Supplementary Note: Sequential single and combined changes to a 94-residue minibinder

The target is a polyketide cyclase/dehydrase/lipid transport protein from Sedimentibacter.

Target sequence: MSVIKKSIVIDRPAEKVYKLGTDPTKWHEWYVGLSKPEEMLGNGETGTKMTLKYKILGVDLPISCEIVENTEKGDCYVWKGIIKGAINSTQIWTYVPEEESTEVMIDIEYEVPGNILGKLADILVVEKIQDSAMEETLKQLKAICEA

Starting binder sequence: GFDFDFDFDFDDDDSKYYDIIKFLKKIVYDYYDNGDFKSIEDAVKAARDYLKKNGISDEAVDILEDIIRIFLENNTDADSFDDRQFLLLLKLLQ

Backbone model:
């Protein structure tokens, strides 16, 4: 079990950041390695299911995603997804308003298959690549929101 | 205009690895777009030879070679070659 916890401040109102960040048809524009959704049932609300491919080192890993939470909670927005397939993961994204800005916080748990890309036998290598990819993903979300 | 070059991006310690990744990307490009290699194994051999010439350990070369082979088997063009991921991989194998 591997864990990624990261945050970034995006200089835009939370409603705007949340709307863009939770639109599955836009993920491929900013989420490093993630494809457009295929076979999507729903429009991004709780209960939406889809299949996607997640690319690591040029290799497509088939996954499915079920959105199990996508709502406003108090003064924050919360998104939760369950990913299954070549990688199993649970992701929680929290969008916290900070005046005219947003703190986006991610809490991702995932299982690293010991042989996900054939000879990638070192779990630490895969963990470092995933950690770096999620850091870049948050930076790309910031960039597209602030454009 | 001003020329951009990835050699500017970071500290000097990364420049050798960055040049290696650029060469690996060129092999992938030449395989798909130019037809310069008759087979995936010819492209992989070129990558292996370059990596060894540039002082990459035999263990790291074996891993990189296998990953490049998998890349070439699973894609149709070079656009999916992520420089940052391959650079990180190369640095971590040291």

The structures and the binding outcomes described here are all computed; no laboratory affinity measurement supports any of them.

1. The first round makes the change L92D in the binder's helix 4. The incumbent, meaning the best design so far, is the starting design, and its L92 packs against K128, a lysine in a helix of the target. Per the model, binding after L92D, relative to the incumbent, moves sharply downward. The model no longer settles on a dependable placement of the binder, so no new contacts can be read for D92. An acid might be expected to suit a lysine, but the likely cost is the loss of a greasy side chain from the interface. The starting design stays the incumbent.

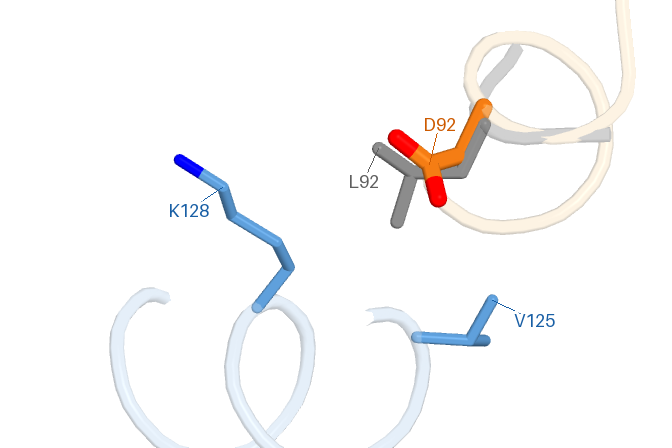
Close-up of L92D laid onto the earlier design's pose, with the old side chain in gray, the new one in orange and the target's V125 and K128 in blue. These views use one predicted model apiece and draw its polar contacts as dashes; the text follows the consensus of the predictions, so the two can differ.

2. The second round tests K26D in the binder's helix 1. K26 has no steady contact with the target. Carrying K26D, the binder forms an interaction with the target that is predicted to match that of the incumbent. D26 has no steady contact either. Reversing a charge here probably matters little because the position lies away from the interface. The starting design is kept.

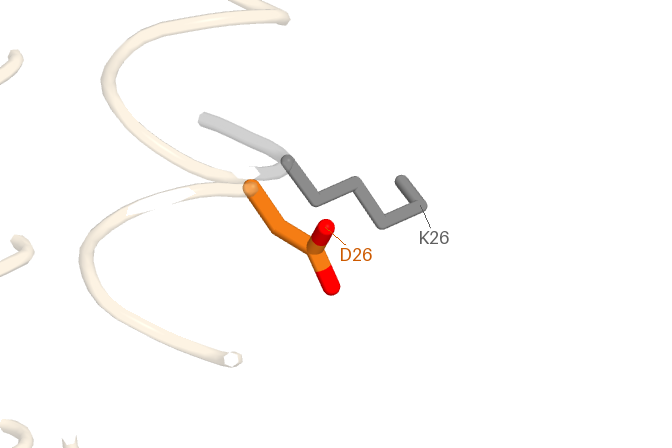
Close-up of K26D, where no target residue is close enough to be drawn.

3. The third round makes S80F, in helix 4 of the binder. S80 hydrogen-bonds to the target's K55, a strand residue, and packs against it. The predicted outcome for S80F, with the incumbent as the point of comparison, is a large loss. The placement of the binder becomes unreliable, leaving no contacts to assign to F80. Phenylalanine is far bulkier than serine and cannot hydrogen-bond through its side chain, so it probably fits poorly beside this lysine. The starting design remains the incumbent.

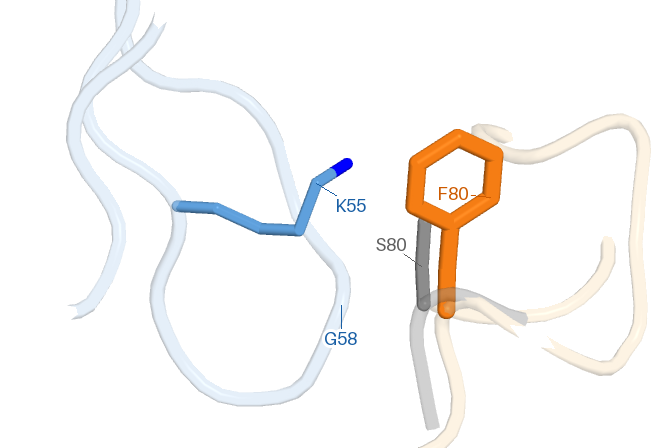
Close-up of S80F laid onto the earlier design's pose, with the target's K55 and G58 drawn.

4. The fourth round combines F71N + L88V + L92D. In the incumbent, F71 in helix 3 packs on the target's loop residue G58, while L88 and L92 in helix 4 pack on the target's I129 and K128. The F71N + L88V + L92D form of the binder is predicted to grip the target less tightly, a plain loss. The pose shifts. N71 hydrogen-bonds to the backbone of the target's L57, V88 packs on I129 and S132, and D92 both packs on K128 and forms a salt bridge with it. The binder's N75 loses its hydrogen bond to the backbone of G58. The new polar contacts evidently do not compensate, perhaps because greasy surface is lost, but the three changes cannot be separated. The starting design is retained.

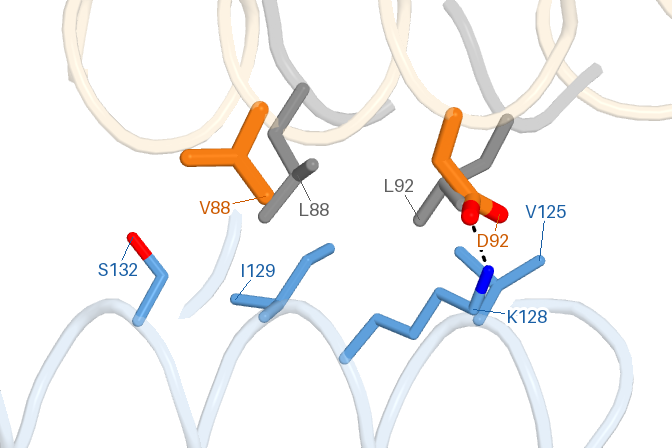
Close-up of L88V and L92D, with the target's V125, K128, I129 and S132 drawn.

5. The fifth round makes F86K in helix 4. F86 packs its aromatic ring on L57, a leucine in a loop of the target. The F86K variant's predicted affinity for the target falls steeply. The model offers no trustworthy pose, so K86 has no contacts to report. A charged lysine is a poor replacement for an aromatic ring against leucine, which is the likely reason. The starting design still stands.

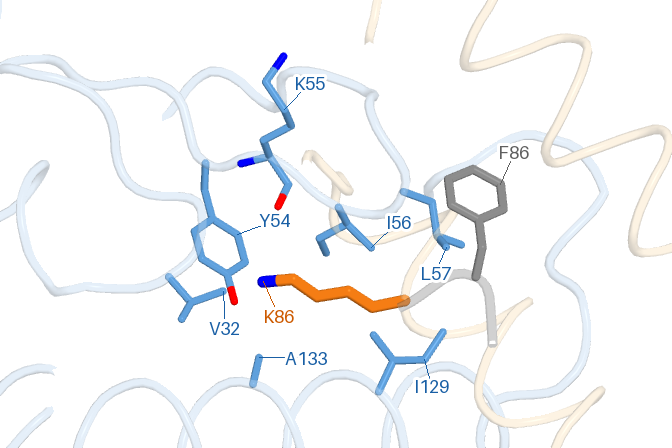
Close-up of F86K laid onto the earlier design's pose, with the target's V32, Y54, K55, I56, L57, I129 and A133 drawn.

6. The sixth round combines I67P + N75R + R84K. I67, in helix 3, packs on the target's L57 and L120. N75, in the loop that follows, hydrogen-bonds to the backbone of G58. R84, in helix 4, packs on the target's E136 and forms a salt bridge with it. One would expect the I67P + N75R + R84K variant, compared with the incumbent, to bind the target much more weakly. Its position on the target is not resolved with any confidence. Proline generally disrupts helices, which makes I67P a natural suspect, but no variant here isolates it. The starting design is kept.

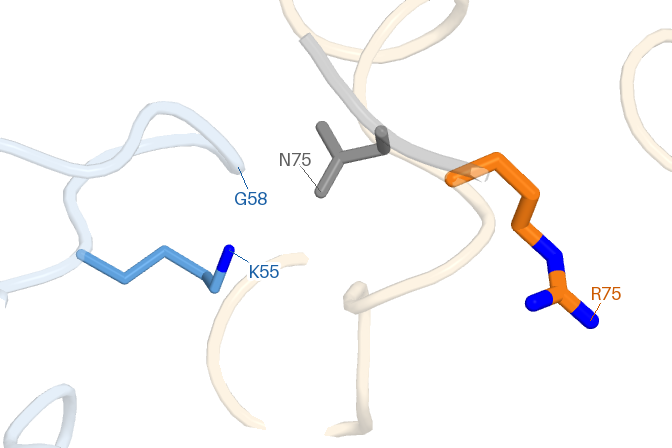
Close-up of N75R laid onto the earlier design's pose, with the target's K55 and G58 drawn.

7. The seventh round combines F71M + R84I + Q85N. F71 packs on the target's G58, and R84 packs on and salt-bridges E136. Q85, beside it in helix 4, hydrogen-bonds to the backbone of L57 and packs on I129. Per the model, binding after F71M + R84I + Q85N, relative to the incumbent, moves steeply downward. The binder's placement is again too uncertain to read contacts from. R84I removes the positive charge that faced E136, and Q85N shortens a side chain that reached L57; either could contribute, and the round does not say which. The starting design remains in place.

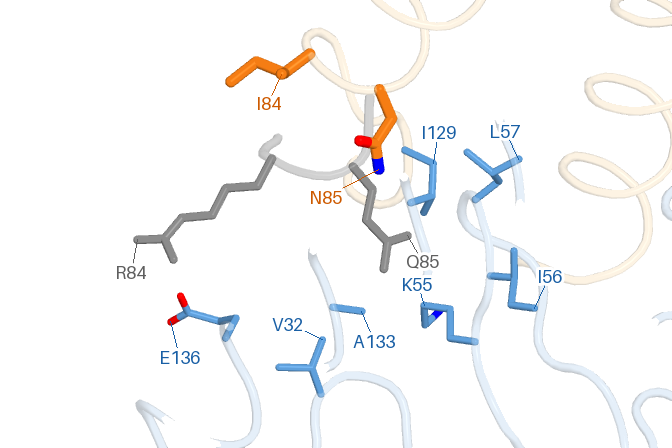
Close-up of Q85N and R84I, with the target's V32, K55, I56, L57, I129, A133 and E136 drawn.

8. The eighth round combines Q85M + F86D + L92Q, all in helix 4. Q85 hydrogen-bonds to the backbone of L57 and packs on I129, F86 packs on L57, and L92 packs on K128. Carrying Q85M + F86D + L92Q, the binder forms an interaction with the target that is predicted to be far weaker than that of the incumbent. No reliable pose emerges. Placing an acid where an aromatic ring met leucine probably hurts, in line with the F86K result, though the share of each change is unknown. The starting design is carried on.

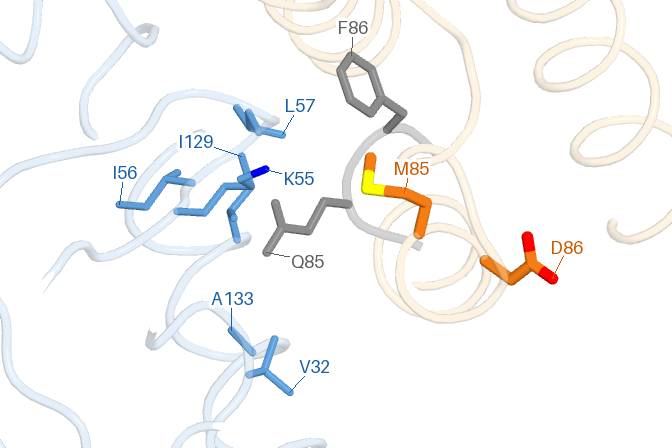
Close-up of Q85M and F86D, with the target's V32, K55, I56, L57, I129 and A133 drawn.

9. The ninth round combines D66E + F71H + L89V. D66, in helix 3, makes only slight contact with the target's K119. F71 packs on G58, and L89 in helix 4 packs on L57. The predicted outcome for D66E + F71H + L89V, with the incumbent as the point of comparison, is a large loss. The model cannot place the binder with assurance. D66E keeps the negative charge, while L89V trims greasy bulk facing L57, so the latter is a plausible but unproven contributor. The starting design stays.

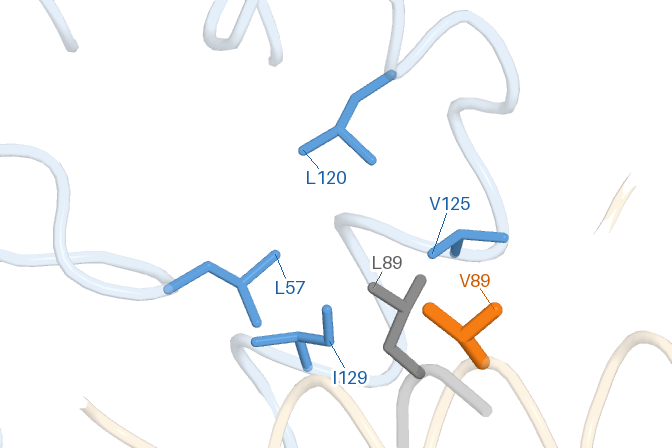
Close-up of L89V laid onto the earlier design's pose, with the target's L57, L120, V125 and I129 drawn.

10. The tenth round combines R48K + F71N + F81Q. R48 in helix 2 and F81 in helix 4 have no steady contact with the target, while F71 packs on G58. The R48K + F71N + F81Q form of the binder is predicted to grip the target more tightly. The pose shifts. N71 hydrogen-bonds to the backbone of L57 and still packs on G58, Q81 packs on the target's V32, and K48 remains without steady contact. Elsewhere, D66 packs on G118 and hydrogen-bonds to the backbone of K119, and T76 hydrogen-bonds to the backbone of G58. In exchange, N75 loses its hydrogen bond to G58 and S80 loses its contacts with K55. Polar side chains at 71 and 81 may suit the exposed backbone and loop surface here, but credit cannot be divided among the changes. This design becomes the incumbent, carrying all three.

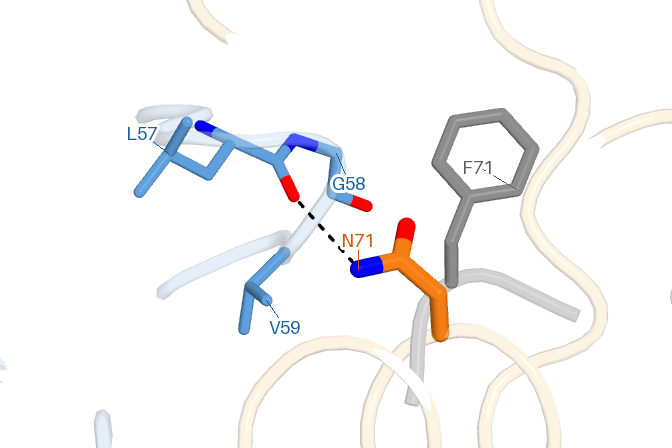
Close-up of F71N, with the target's L57, G58 and V59 drawn.

11. The eleventh round makes L88V alone, on the new incumbent. L88 packs on the target's I129. The L88V variant's predicted affinity for the target drops steeply. The model gives no dependable pose for it. Valine is smaller than leucine and would fill less space against I129, though so large an effect from so modest a trim is not fully explained. The incumbent is unchanged.

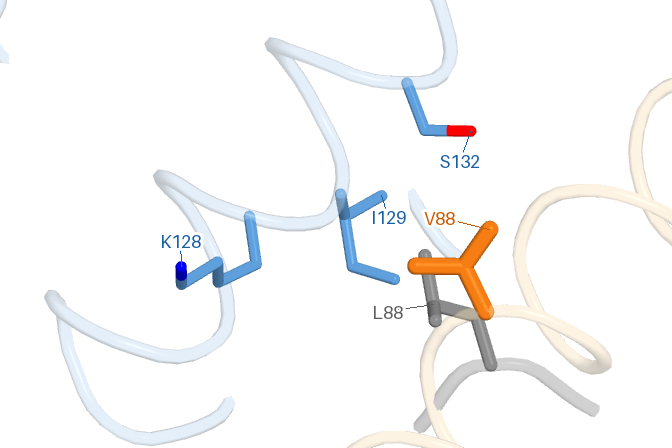
Close-up of L88V, with the target's K128, I129 and S132 drawn.

12. The twelfth round makes D82T in helix 4. D82 packs on and salt-bridges the target's K55, and hydrogen-bonds to the backbone of G58. One would expect the D82T variant, compared with the incumbent, to bind the target more tightly. T82 packs on L57 instead, and I67 now also packs on V59, a strand residue of the target. The binder's D79 loses a salt bridge with K55. An uncharged side chain may sit better against leucine, but the contacts alone do not settle why this outweighs the lost salt bridges. D82T joins R48K, F71N and F81Q in the new incumbent.

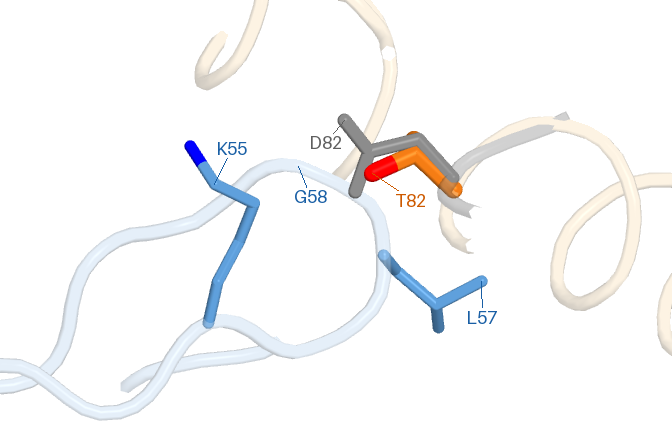
Close-up of D82T, with the target's K55, L57 and G58 drawn.

13. The thirteenth round makes F2E in the binder's N-terminal loop. F2 has no steady contact with the target. Per the model, binding after F2E, relative to the incumbent, moves neither up nor down. E2 has no steady contact either, so the swap of an aromatic ring for an acid probably goes unnoticed by the target. The incumbent is kept.

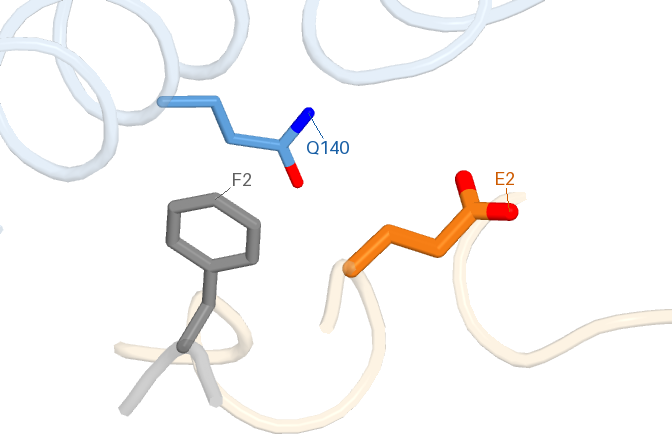
Close-up of F2E, the old binder laid onto the new pose, with the target's Q140 drawn.

14. The fourteenth round returns to L88V, now on the incumbent that carries D82T. L88 again packs on I129. Carrying L88V, the binder forms an interaction with the target that is predicted to be plainly weaker than that of the incumbent. This time the pose can be read: V88 still packs on I129, but I67 loses V59 and L89 loses I129. The smaller side chain probably leaves the greasy packing looser. The incumbent stands.

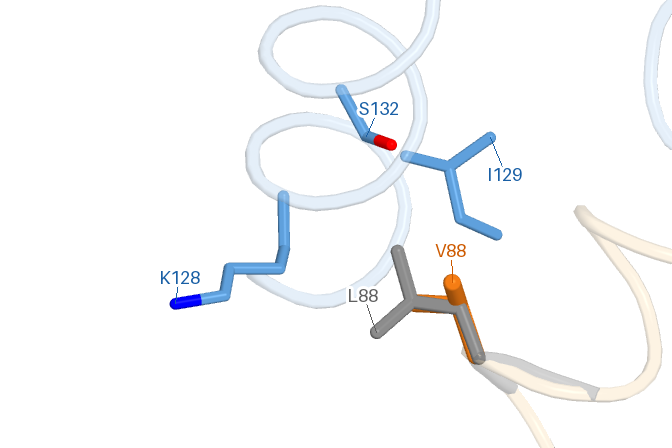
Close-up of L88V in the later background, with the target's K128, I129 and S132 drawn.

15. The fifteenth round makes N74Q near the end of helix 3. N74 has no steady contact with the target. The predicted outcome for N74Q, with the incumbent as the point of comparison, is a wash. The longer Q74 does reach the target, packing on V59 and D60 and hydrogen-bonding to the backbone of D60. Why these contacts bring no benefit is not evident from the model; a polar contact at an exposed edge may simply be worth little. The incumbent is retained.

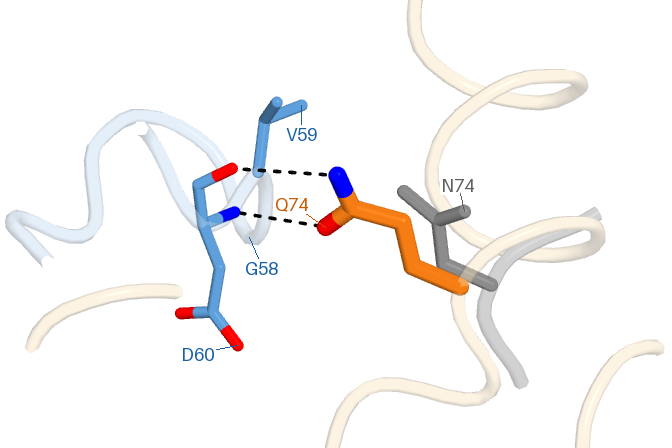
Close-up of N74Q, with the target's G58, V59 and D60 drawn.

16. The sixteenth round makes Q85H in helix 4. Q85 hydrogen-bonds to the backbone of L57 and packs on both L57 and I129. The Q85H form of the binder is predicted to grip the target much less tightly. Its pose is not dependable, so the fate of the hydrogen bond is unknown. Histidine is polar too, but its ring has a different shape from glutamine's flexible chain and probably does not fill the same role. The incumbent does not change.

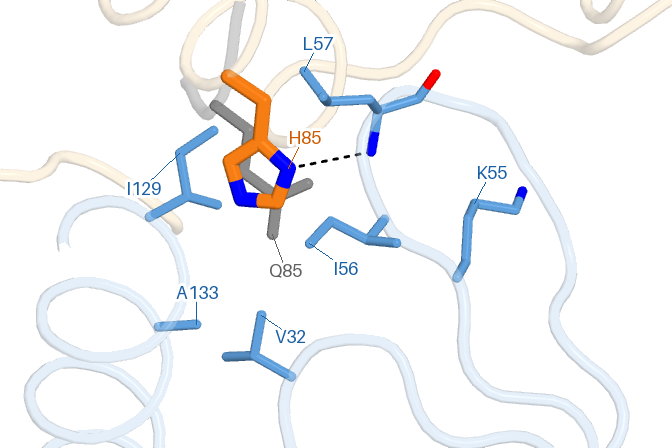
Close-up of Q85H, with the target's V32, K55, I56, L57, I129 and A133 drawn.

17. The seventeenth round combines F10L + L88V + L92D. F10, in the N-terminal loop, has no steady contact with the target. L88 packs on I129, and L92 packs on V125 and K128. The F10L + L88V + L92D variant's predicted affinity for the target falls by a wide margin. L10 stays out of contact and V88 keeps I129, while D92 packs on V125 and forms a salt bridge with K128. D66 loses its contacts with G118 and the backbone of K119, and L89 loses I129. The salt bridge evidently does not repay the lost packing, though the changes came together. The incumbent remains.

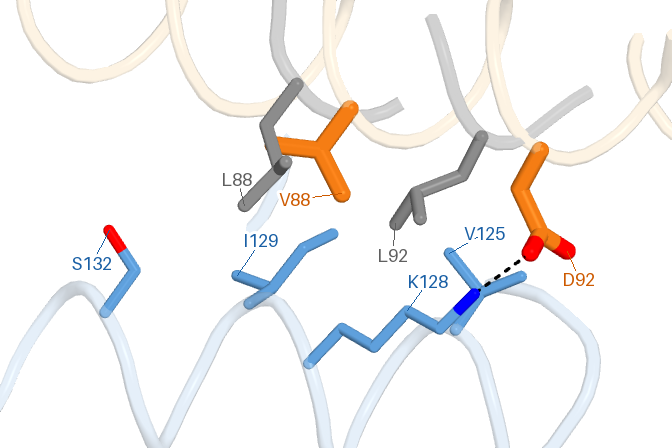
Close-up of L88V and L92D, with the target's V125, K128, I129 and S132 drawn.

18. The eighteenth round combines I63L + I70V + N71V in helix 3. I63 packs on the target's L120 and I123, I70 packs on V59, and N71 hydrogen-bonds to the backbone of L57 and packs on G58. One would expect the I63L + I70V + N71V variant, compared with the incumbent, to bind the target much more weakly. L63 packs on K119 instead, V70 keeps V59, and V71 has only marginal contact with L57, G58 and V59. Q85 also loses its packing on L57. Valine's side chain cannot hydrogen-bond, so N71V probably contributes, but the round does not isolate it. The incumbent is not replaced.

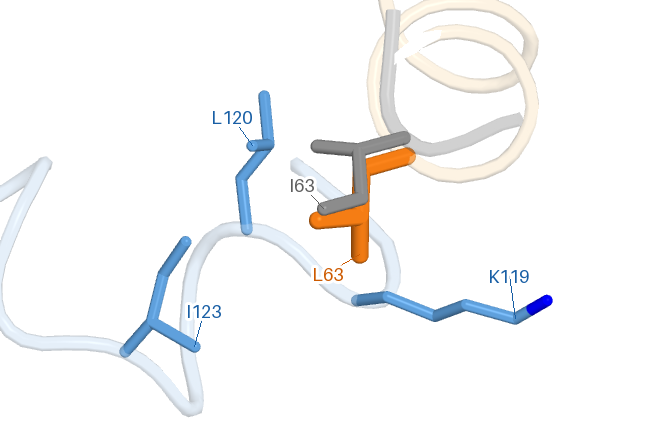
Close-up of I63L, with the target's K119, L120 and I123 drawn.

The best design overall is therefore the one from round 12, which carries R48K + F71N + F81Q + D82T and is predicted to bind far better than the starting design.

Final binder sequence: GFDFDFDFDFDDDDSKYYDIIKFLKKIVYDYYDNGDFKSIEDAVKAAKDYLKKNGISDEAVDILEDIIRINLENNTDADSQTDRQFLLLLKLLQ

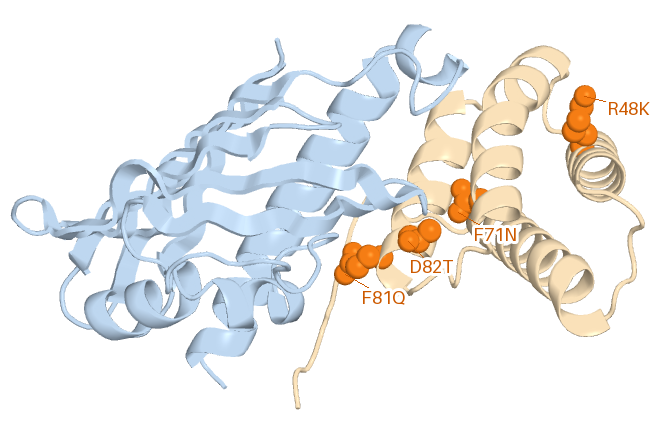
The whole final complex, with the target in pale blue, the binder in pale orange and the side chains that differ from the start shown as orange spheres.

Taken together, the predictions favor a binder that covers the target's L57, L120, V125 and I129 with greasy side chains from helices 3 and 4. Position 88 wants leucine: valine loses in both backgrounds where it is tested alone. Position 92 also wants leucine, since aspartate fails alone and in combinations, even where it forms a salt bridge with K128. Position 86 wants an aromatic ring over L57 and does not tolerate lysine; aspartate appears only in a losing combination. I63, I67, I70 and L89 pack on the same greasy region, but their replacements were tried only alongside other changes, so their individual weight is uncertain.

Polar groups are favored where they meet backbone or a matching charge. Q85 is best left as glutamine, as histidine fails alone and asparagine and methionine fail in company. Asparagine at 71 belongs to the improved design, yet also to a losing combination, so its value is likely but not isolated. R84 facing E136 and D66 facing K119 are sensible charge pairings, though neither is tested alone.

Near K55, the predictions disfavor bulk at position 80 and prefer threonine to aspartate at 82. Contacts with K55 appear dispensable, since both improvements gave some up. Positions 2 and 26 have little influence, and the added contacts of Q74 bring no gain. What to avoid, then, is charge in the greasy patch, trimming of its leucines, and the assumption that one more salt bridge or hydrogen bond must help.